A tryptophan on a helix of the target, a DUF6884 domain-containing protein from Flavobacteriales, lies at the heart of this binding site. Aspartates and a tyrosine share its helix, and the target's C-terminal loop runs nearby, offering hydrophobic side chains and backbone groups available for hydrogen bonding.

Target sequence: MLYILAMTSKKIALIACVKEKKSVPCAVAEMYVSSDFKSWMDYAESWGASQIYILSGKYGLLELEEKIAPYDVNLNIASSQERKRWAHGVIEKLQDRTFLREDYFLVLANSNYSEYIIPHLKHYSMPLNID

Starting minibinder, 75 residues: SARAEVLALFGGVTAEQLSAEAERFGIDLERFTAEDLRALKKAKKKARKFLRRNGSESPRALLSWALFFYRKSQQ

Backbone model:
């Protein structure tokens, strides 16, 4: 019985952005201004997320403390090829910050944001989408 | 039992799935009263509207968000 707890899998939330945004540059945590987005954030906290990242159509993977300008890029109208390319960039950054095969991922996003990300994750749940 | 009544509210969900979701949110189904069941029914209606607005609904998603809204209503 020696060591088993040396590696603790983390709980990681990936939360898609929304159209409703503040009109001035601010921290990612303050940028998105819909009641549905607040519910997604609260759900992730209740689930016990230790890390929360925002999936931005323009910026890819964002940390909550990053300061960004408001933007209008809408991934939901992007082509499948554009969504694949976007997801590849997200995964590159996620690999530096998480263990894709060890950590538990809560994905609060529709399929346009999630479909090319999910194949890279081993442990995930998608409470907004079909299991 | 209260667990059985809750399970009956969520078609397409197994007892194991119900127990796992309740445990995830720290909800003790064995202590559910009639008042808790009424609150959960209200939370289920809210969760269904929320999921339809967000473009997806599945039995497990409905359960999970209903328990979330129920717990939030108790705070």
């Amino acid at each position: 019985m020696l060591y088993i707890l040396a590696m603790t899998s983390k709980k990681i939330a990936l939360i898609a952005c929304v159209k409703e945004k503040k009109s001035v540059p601010c921290a990612v945590a303050e940028m998105y201004v819909s009641s549905d987005f607040k519910s997604w954030m609260d759900y992730a906290e209740s689930w016990g997320a230790s890390q929360i990242y925002i999936l931005s159509g323009k910026y890819g993977l964002l940390e909550l403390e990053e300061k960004i300008a408001p933007y209008d890029v809408n991934l939901n109208i992007a082509s499948s090829q554009e969504r694949k390319r976007w997801a590849h960039g997200v995964i590159e950054k996620l690999q530096d910050r998480t263990f894709l095969r060890e950590d538990y991922f809560l994905v609060l996003a529709n399929s346009n944001y999630s479909e090319y990300i999910i194949p890279h994750l081993k442990h995930y749940s998608m409470p907004l989408n079909i299991d | 039992s209260a667990r059985a009544e809750v399970l009956a509210l969520f078609g397409g969900v197994t007892a194991e799935q119900l127990s796992a979701e309740a445990e995830r949110f720290g909800i003790d189904l064995e202590r559910f009263t009639a008042e808790d069941l009424r609150a959960l029914k209200k939370a289920k209606k809210k969760a269904r509207k929320f999921l339809r607005r967000n473009g997806s609904e599945s039995p497990r998603a409905l359960l999970s968000w209903a328990l979330f809204f129920y717990r939030k209503s108790q705070q």

From the binder's third helix, Phe50, Arg53 and Asn54 gather around target Asp36, with Phe50 and Asn54 also reaching target Trp40. From the fourth helix, Trp65 settles between the target's helix and loop, while Phe68 lies against target Asp42, Tyr43 and Ser46. All structures here, and all effects on binding, come from computation rather than measurement. Each variant carries mutations in the binder and is compared with the parent sequence, meaning the best design up to that point.

The variant with asparagine in place of Phe25 is predicted to bind better than the starting design. The phenylalanine, on the second helix, rests against target Tyr43, whereas asparagine makes no lasting contact with the target. The contacts do not explain the gain. Asn25 joins the parent sequence.

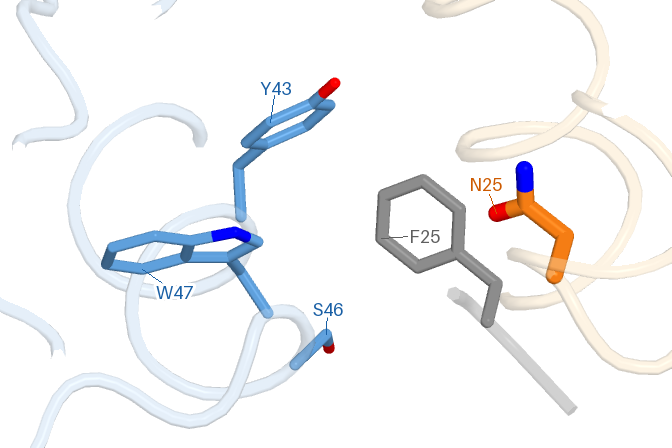
Asparagine (orange) in place of Phe25 (gray), with target Tyr43, Ser46 and Trp47 in blue. Only one of the repeated predictions is pictured each time, with dashes for its possible hydrogen bonds; the discussion ignores those that don't recur across predictions.

Tyrosine in place of Arg60, together with tryptophan in place of Phe68, sharply lowers predicted affinity. In the parent, these fourth-helix residues lie against target Ile130 and the target helix, respectively, but the variant cannot be placed reliably on the target. Either new ring could be responsible, and neither is kept.

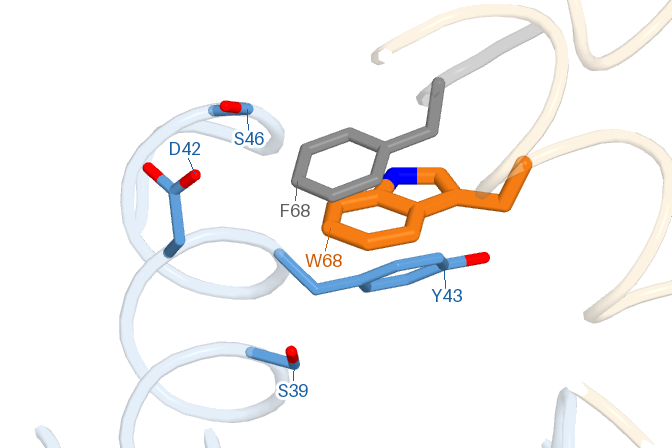
Tryptophan in place of Phe68, with target Ser39, Asp42, Tyr43 and Ser46.

Consider alanine in place of Ser58, again with tryptophan in place of Phe68. Expected affinity is lowered, and the parent stands. Alanine cannot make the serine's hydrogen bond to the backbone of target Ile130, and tryptophan keeps target Asp42 and Tyr43 but loses Ser46. Binder Phe50, Ser64 and Trp65 also shed contacts, suggesting a wider shift in the interface.

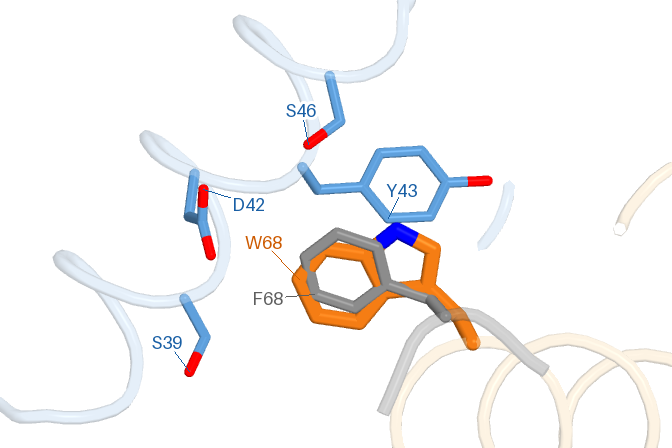
Tryptophan in place of Phe68, shown beside target Ser39, Asp42, Tyr43 and Ser46.

The variant with glutamate in place of Arg60 is predicted to bind far worse and is dropped. Arginine leans on target Ile130, while glutamate leaves the binding mode uncertain. Target Asp131 is close by, so repulsion between the acidic groups is a plausible cause.

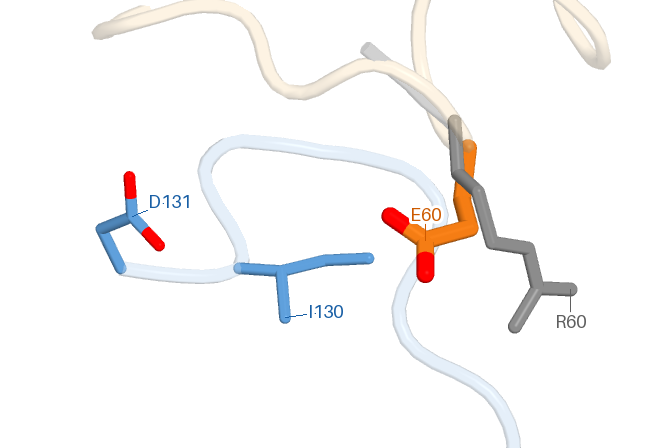
Glutamate in place of Arg60, with target Ile130 and Asp131.

Arginine in place of Ser64 leaves modelled affinity about unchanged. This fourth-helix position trades a hydrogen bond to target Tyr43 for contact with target Ile130, and binder Trp65 loses touch with target Trp40. The gains and losses may simply cancel. The parent keeps its serine.

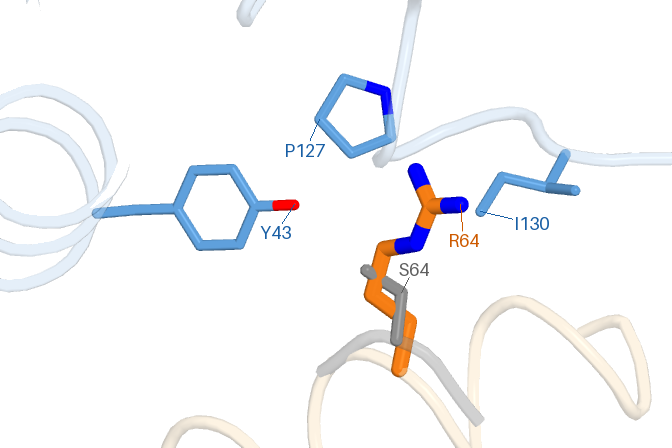
Arginine in place of Ser64, with target Tyr43, Pro127 and Ile130.

With glutamine in place of Asn54, predicted affinity is greatly lowered. The asparagine hydrogen-bonds to target Asp36 and fits against Trp40 and Leu128, but the variant yields no dependable complex. Glutamine carries the same amide one methylene farther out, so reach probably matters here. Asn54 stays.

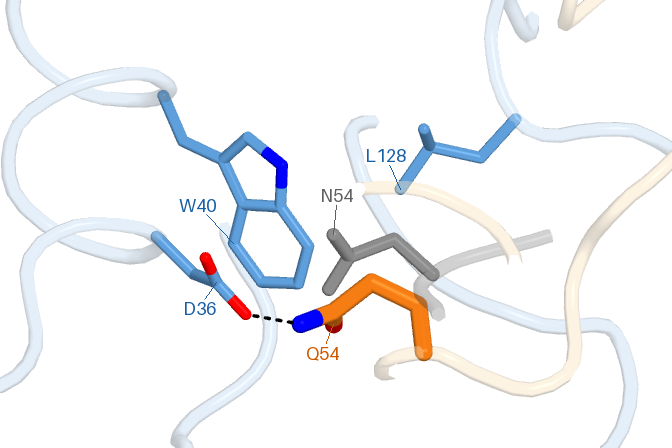
Glutamine in place of Asn54, with target Asp36, Trp40 and Leu128.

The variant with only alanine in place of Ser58 is computed to bind worse and is set aside. Alanine touches target Asp131 but gives up the hydrogen bond to the backbone of target Ile130. The serine hydroxyl seems to fasten the binder's loop to the target's tail in a way that a methyl group cannot.

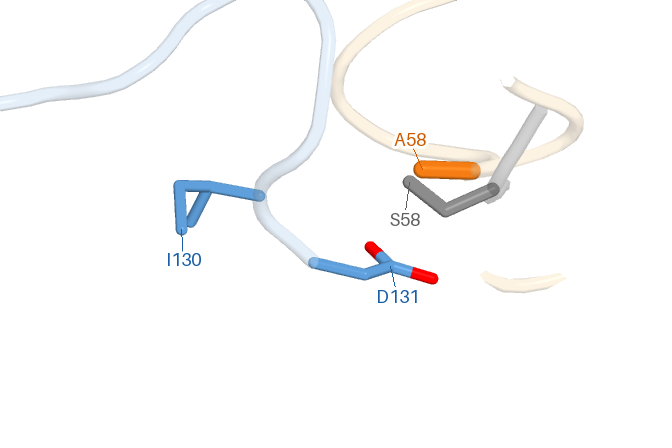
Alanine in place of Ser58, with target Ile130 and Asp131.

Leucine in place of Arg53, combined with glutamine in place of Asn54, steeply reduces expected affinity. The parent engages target Asp36 through a salt bridge from Arg53 and a hydrogen bond from Asn54, while the variant has no trustworthy placement. Glutamine alone already causes a large drop, so the leucine's effect is unknown. Both are discarded.

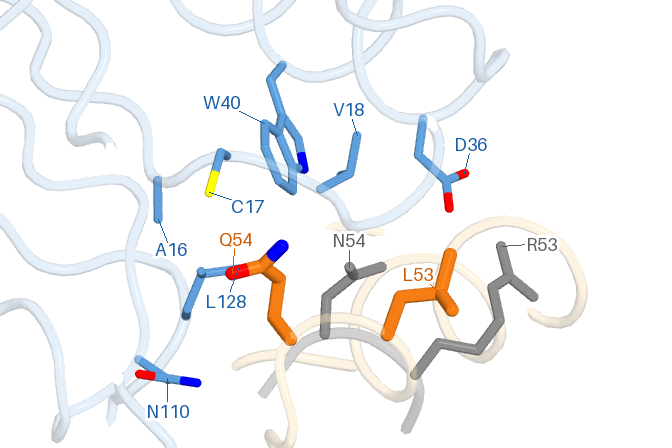
Leucine in place of Arg53 and glutamine in place of Asn54, with target residues including Asp36, Trp40, Asn110 and Leu128.

Consider histidine in place of Phe69. Relative to the parent, which is retained, predicted affinity is much lower. The phenylalanine only grazes target Ser39, yet histidine leaves the complex poorly defined. So light a contact hardly explains the loss, and the hydrophobic ring may instead support the binder's own fold.

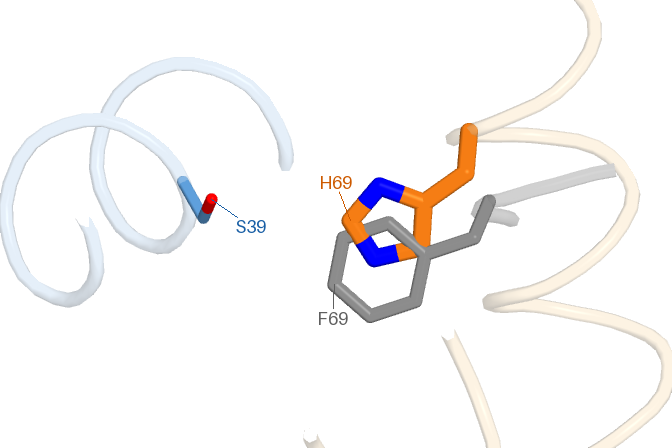
Histidine in place of Phe69, with target Ser39.

The variant with proline in place of Ala15 and arginine in place of Ser64 is predicted to bind better. Position 15, on the second helix, has no persistent target contact with either residue. Arg64 now preserves the serine's hydrogen bond to target Tyr43 and also lies along Tyr43 and Ile130, although binder Trp65 again parts from target Trp40. Since arginine alone is about neutral, the proline appears to contribute, perhaps by stiffening the backbone, with or without help from Arg64. Both mutations enter the parent sequence.

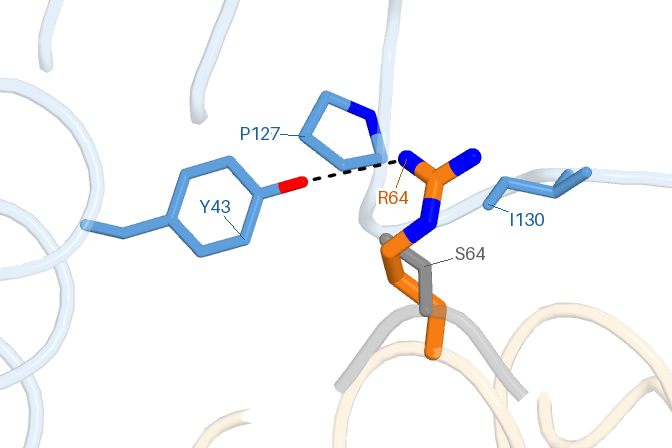
Arginine in place of Ser64, shown beside target Tyr43, Pro127 and Ile130.

Tyrosine in place of Phe50, with isoleucine in place of Phe68, greatly weakens computed binding. In the parent, Phe50 meets target Asp36, Ser39, Trp40 and Leu128, and Phe68 covers target Asp42 and Tyr43. No reliable arrangement emerges for the variant. The added hydroxyl may crowd its site, or branched isoleucine may be a poor substitute for a flat ring. Neither is carried forward.

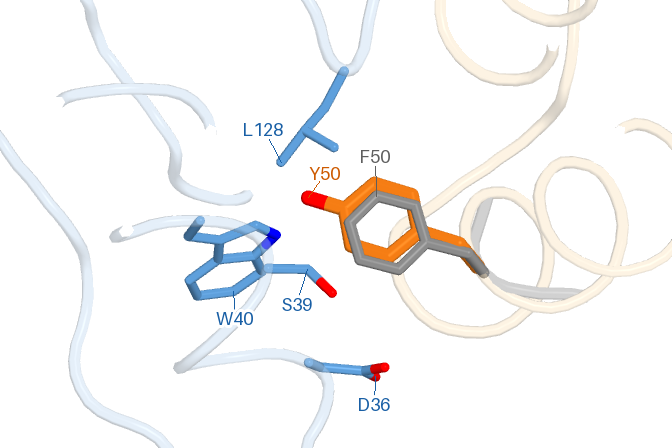
Tyrosine in place of Phe50, overlaid on the parent's pose, with target Asp36, Ser39, Trp40 and Leu128.

Take lysine in place of both Arg64 and Arg71. Expected affinity falls a long way, so the arginines remain. Lys64 touches target Pro127 and abandons the arginine's interactions with Tyr43 and Ile130, while binder Asn54 loses target Leu128. Position 71 has no stable target contact before or after. That makes position 64 the likelier cause, though the mutations are not tested separately.

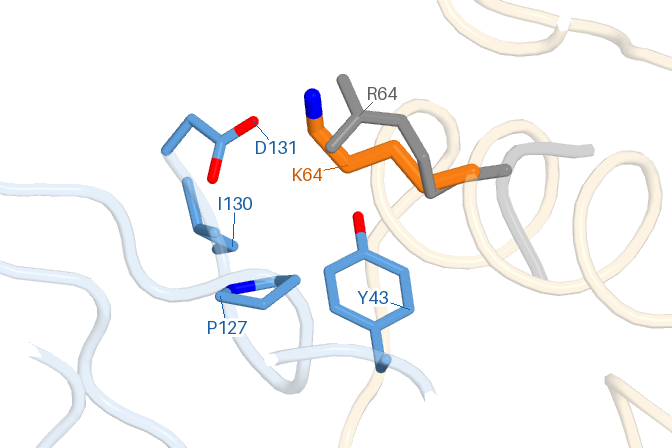
Lysine in place of Arg64, with target Tyr43, Pro127, Ile130 and Asp131.

The variant with methionine in place of Phe50 is predicted to bind far better. Methionine stays against target Asp36 and Trp40 but lets go of Ser39 and Leu128. Nearby, binder Trp65 regains target Trp40, binder Asn54 loses target Leu128, and binder Ser56 bonds to the Leu128 backbone through its side chain instead of its main chain. A slim, flexible hydrophobic residue may let these neighbours settle better than a rigid ring does. Met50 becomes part of the parent sequence.

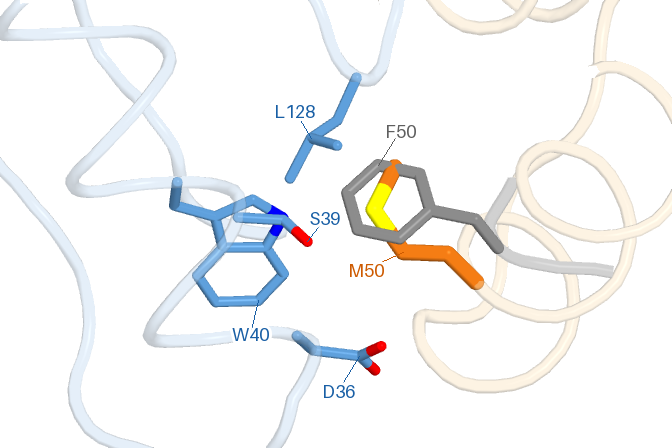
Methionine in place of Phe50, with target Asp36, Ser39, Trp40 and Leu128.

Methionine in place of Ser58, along with tyrosine in place of Trp65, severely lowers modelled affinity. Trp65 spans target Trp40, Tyr43, Leu108, Pro127 and Leu128 and hydrogen-bonds to the Pro127 backbone, while Ser58 bonds to the backbone of target Ile130. The variant has no convincing bound structure and is rejected. Tyrosine probably cannot match the indole's shape and methionine lacks the hydroxyl, so either could account for the loss.

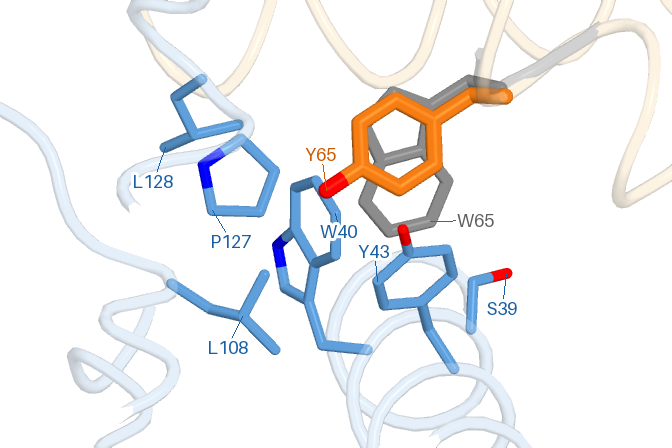
Tyrosine in place of Trp65, with target Ser39, Trp40, Tyr43, Leu108, Pro127 and Leu128.

With methionine in place of Tyr70, predicted affinity is about the same. Neither side chain engages the target consistently, which may explain the tolerance. Elsewhere, binder Ala61 picks up target Ile130 and binder Arg64 loses its hydrogen bond to target Tyr43. The parent retains Tyr70.

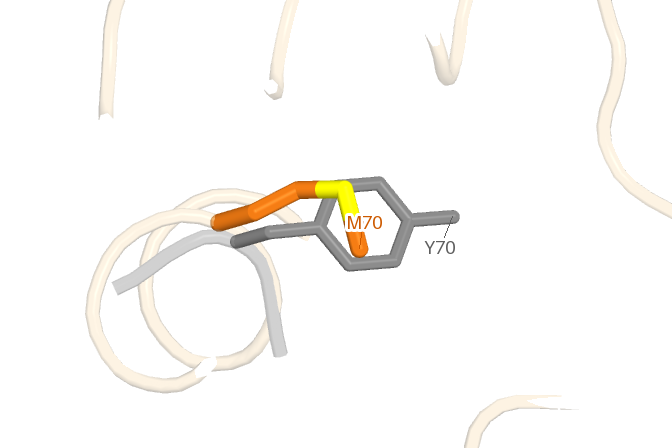
Methionine in place of Tyr70, with no target residue near enough to draw.

The variant with glutamate in place of Met50 and histidine in place of Arg53 is computed to bind far worse. Glutamate hydrogen-bonds to target Ser35 and Ser39, but leaves Trp40 and brings a negative charge close to Asp36. Histidine exchanges the salt bridge with that aspartate for a hydrogen bond and contact with target Lys19. Binder Arg64 also loses its bond to target Tyr43. The new bonds apparently cannot offset the poorer charge match, and the pair is dropped.

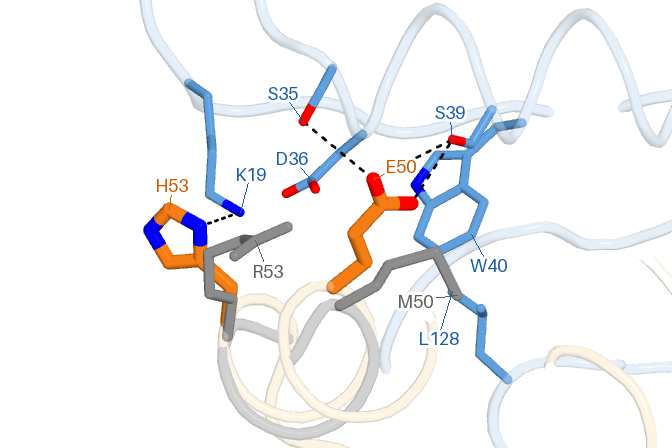
Glutamate in place of Met50 and histidine in place of Arg53, with target residues including Lys19, Ser35, Asp36 and Ser39.

Glutamine in place of Asn54, now in the parent carrying Met50, lowers expected affinity. It still touches target Trp40, but its amide bonds to target Asn110 instead of Asp36, and the bond between binder Arg64 and target Tyr43 disappears. This supports the idea that the shorter asparagine is better sized for Asp36, and it is kept.

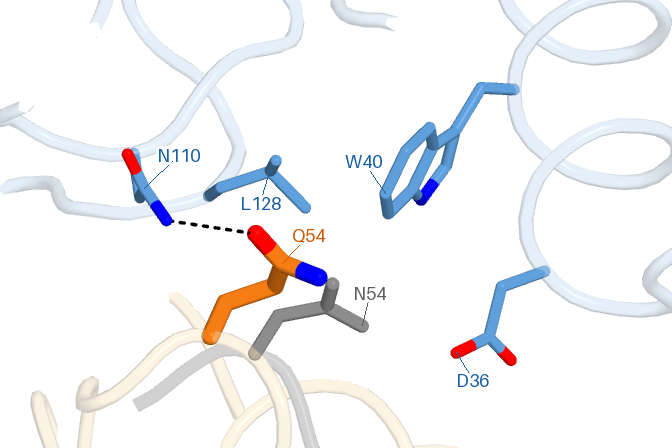
Glutamine in place of Asn54, with target Asp36, Trp40, Asn110 and Leu128.

Consider glutamate in place of Arg60 in this same parent. Predicted affinity is greatly lowered, and the mutation is not adopted. Like arginine, glutamate rests on target Ile130, but the hydrogen bonds from binder Ser58 to the Ile130 backbone and from binder Arg64 to target Tyr43 are gone. Because the direct contact survives, reversed charge near target Asp131 is again a likely explanation.

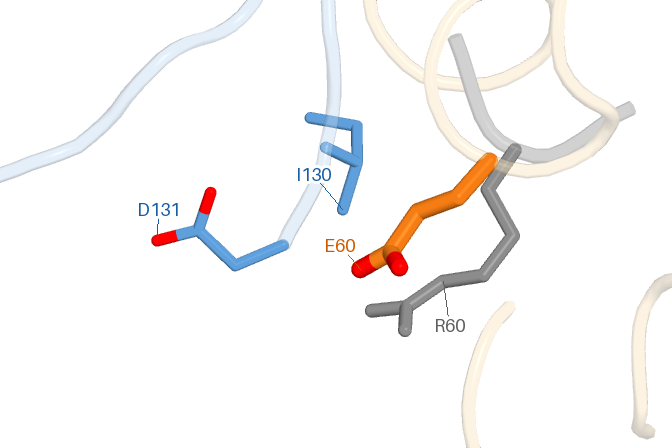
Glutamate in place of Arg60, shown beside target Ile130 and Asp131.

The best design overall carries proline in place of Ala15, asparagine in place of Phe25, methionine in place of Phe50 and arginine in place of Ser64. It is predicted to bind far better than the starting design, and its interface is modelled with confidence.

Final sequence: SARAEVLALFGGVTPEQLSAEAERNGIDLERFTAEDLRALKKAKKKARKMLRRNGSESPRALLRWALFFYRKSQQ

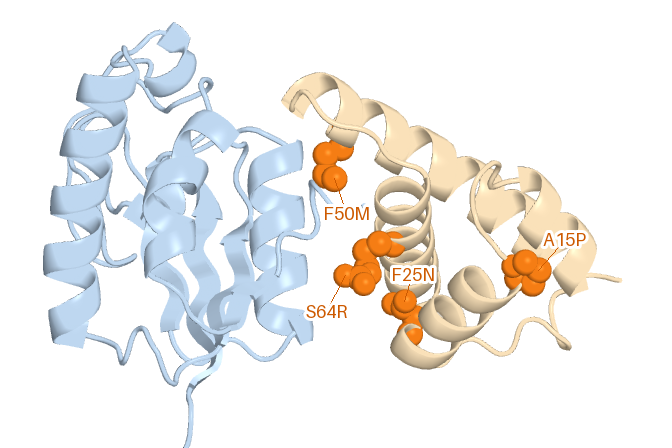
The final complex, with the target in pale blue, the binder in pale orange and the side chains that differ from the start as orange spheres.

Around target Asp36 and Trp40, the predictions favor a binder with flexible, hydrophobic methionine at position 50 and the short amide of asparagine at 54, with Arg53 supplying a salt bridge. Along the target's tail, they favor a serine hydroxyl at 58 and arginine at 60, while binder Leu51 and Ser56, never varied, hold target Leu128. Trp65 and Arg64 bridge the target's helix and loop, flanked by phenylalanines at 68 and 69, although the support for positions 53, 65 and 68 comes only from paired mutations. Without direct target contact, Asn25 is favored, as is Pro15 in company with Arg64.

The predictions argue against acidic side chains near target Asp36 or Asp131, a longer amide at binder position 54, histidine at 69 and the removal of side chains that bond to the target's backbone. They suggest that matching length, shape and charge matters more at this site than touching more of the target.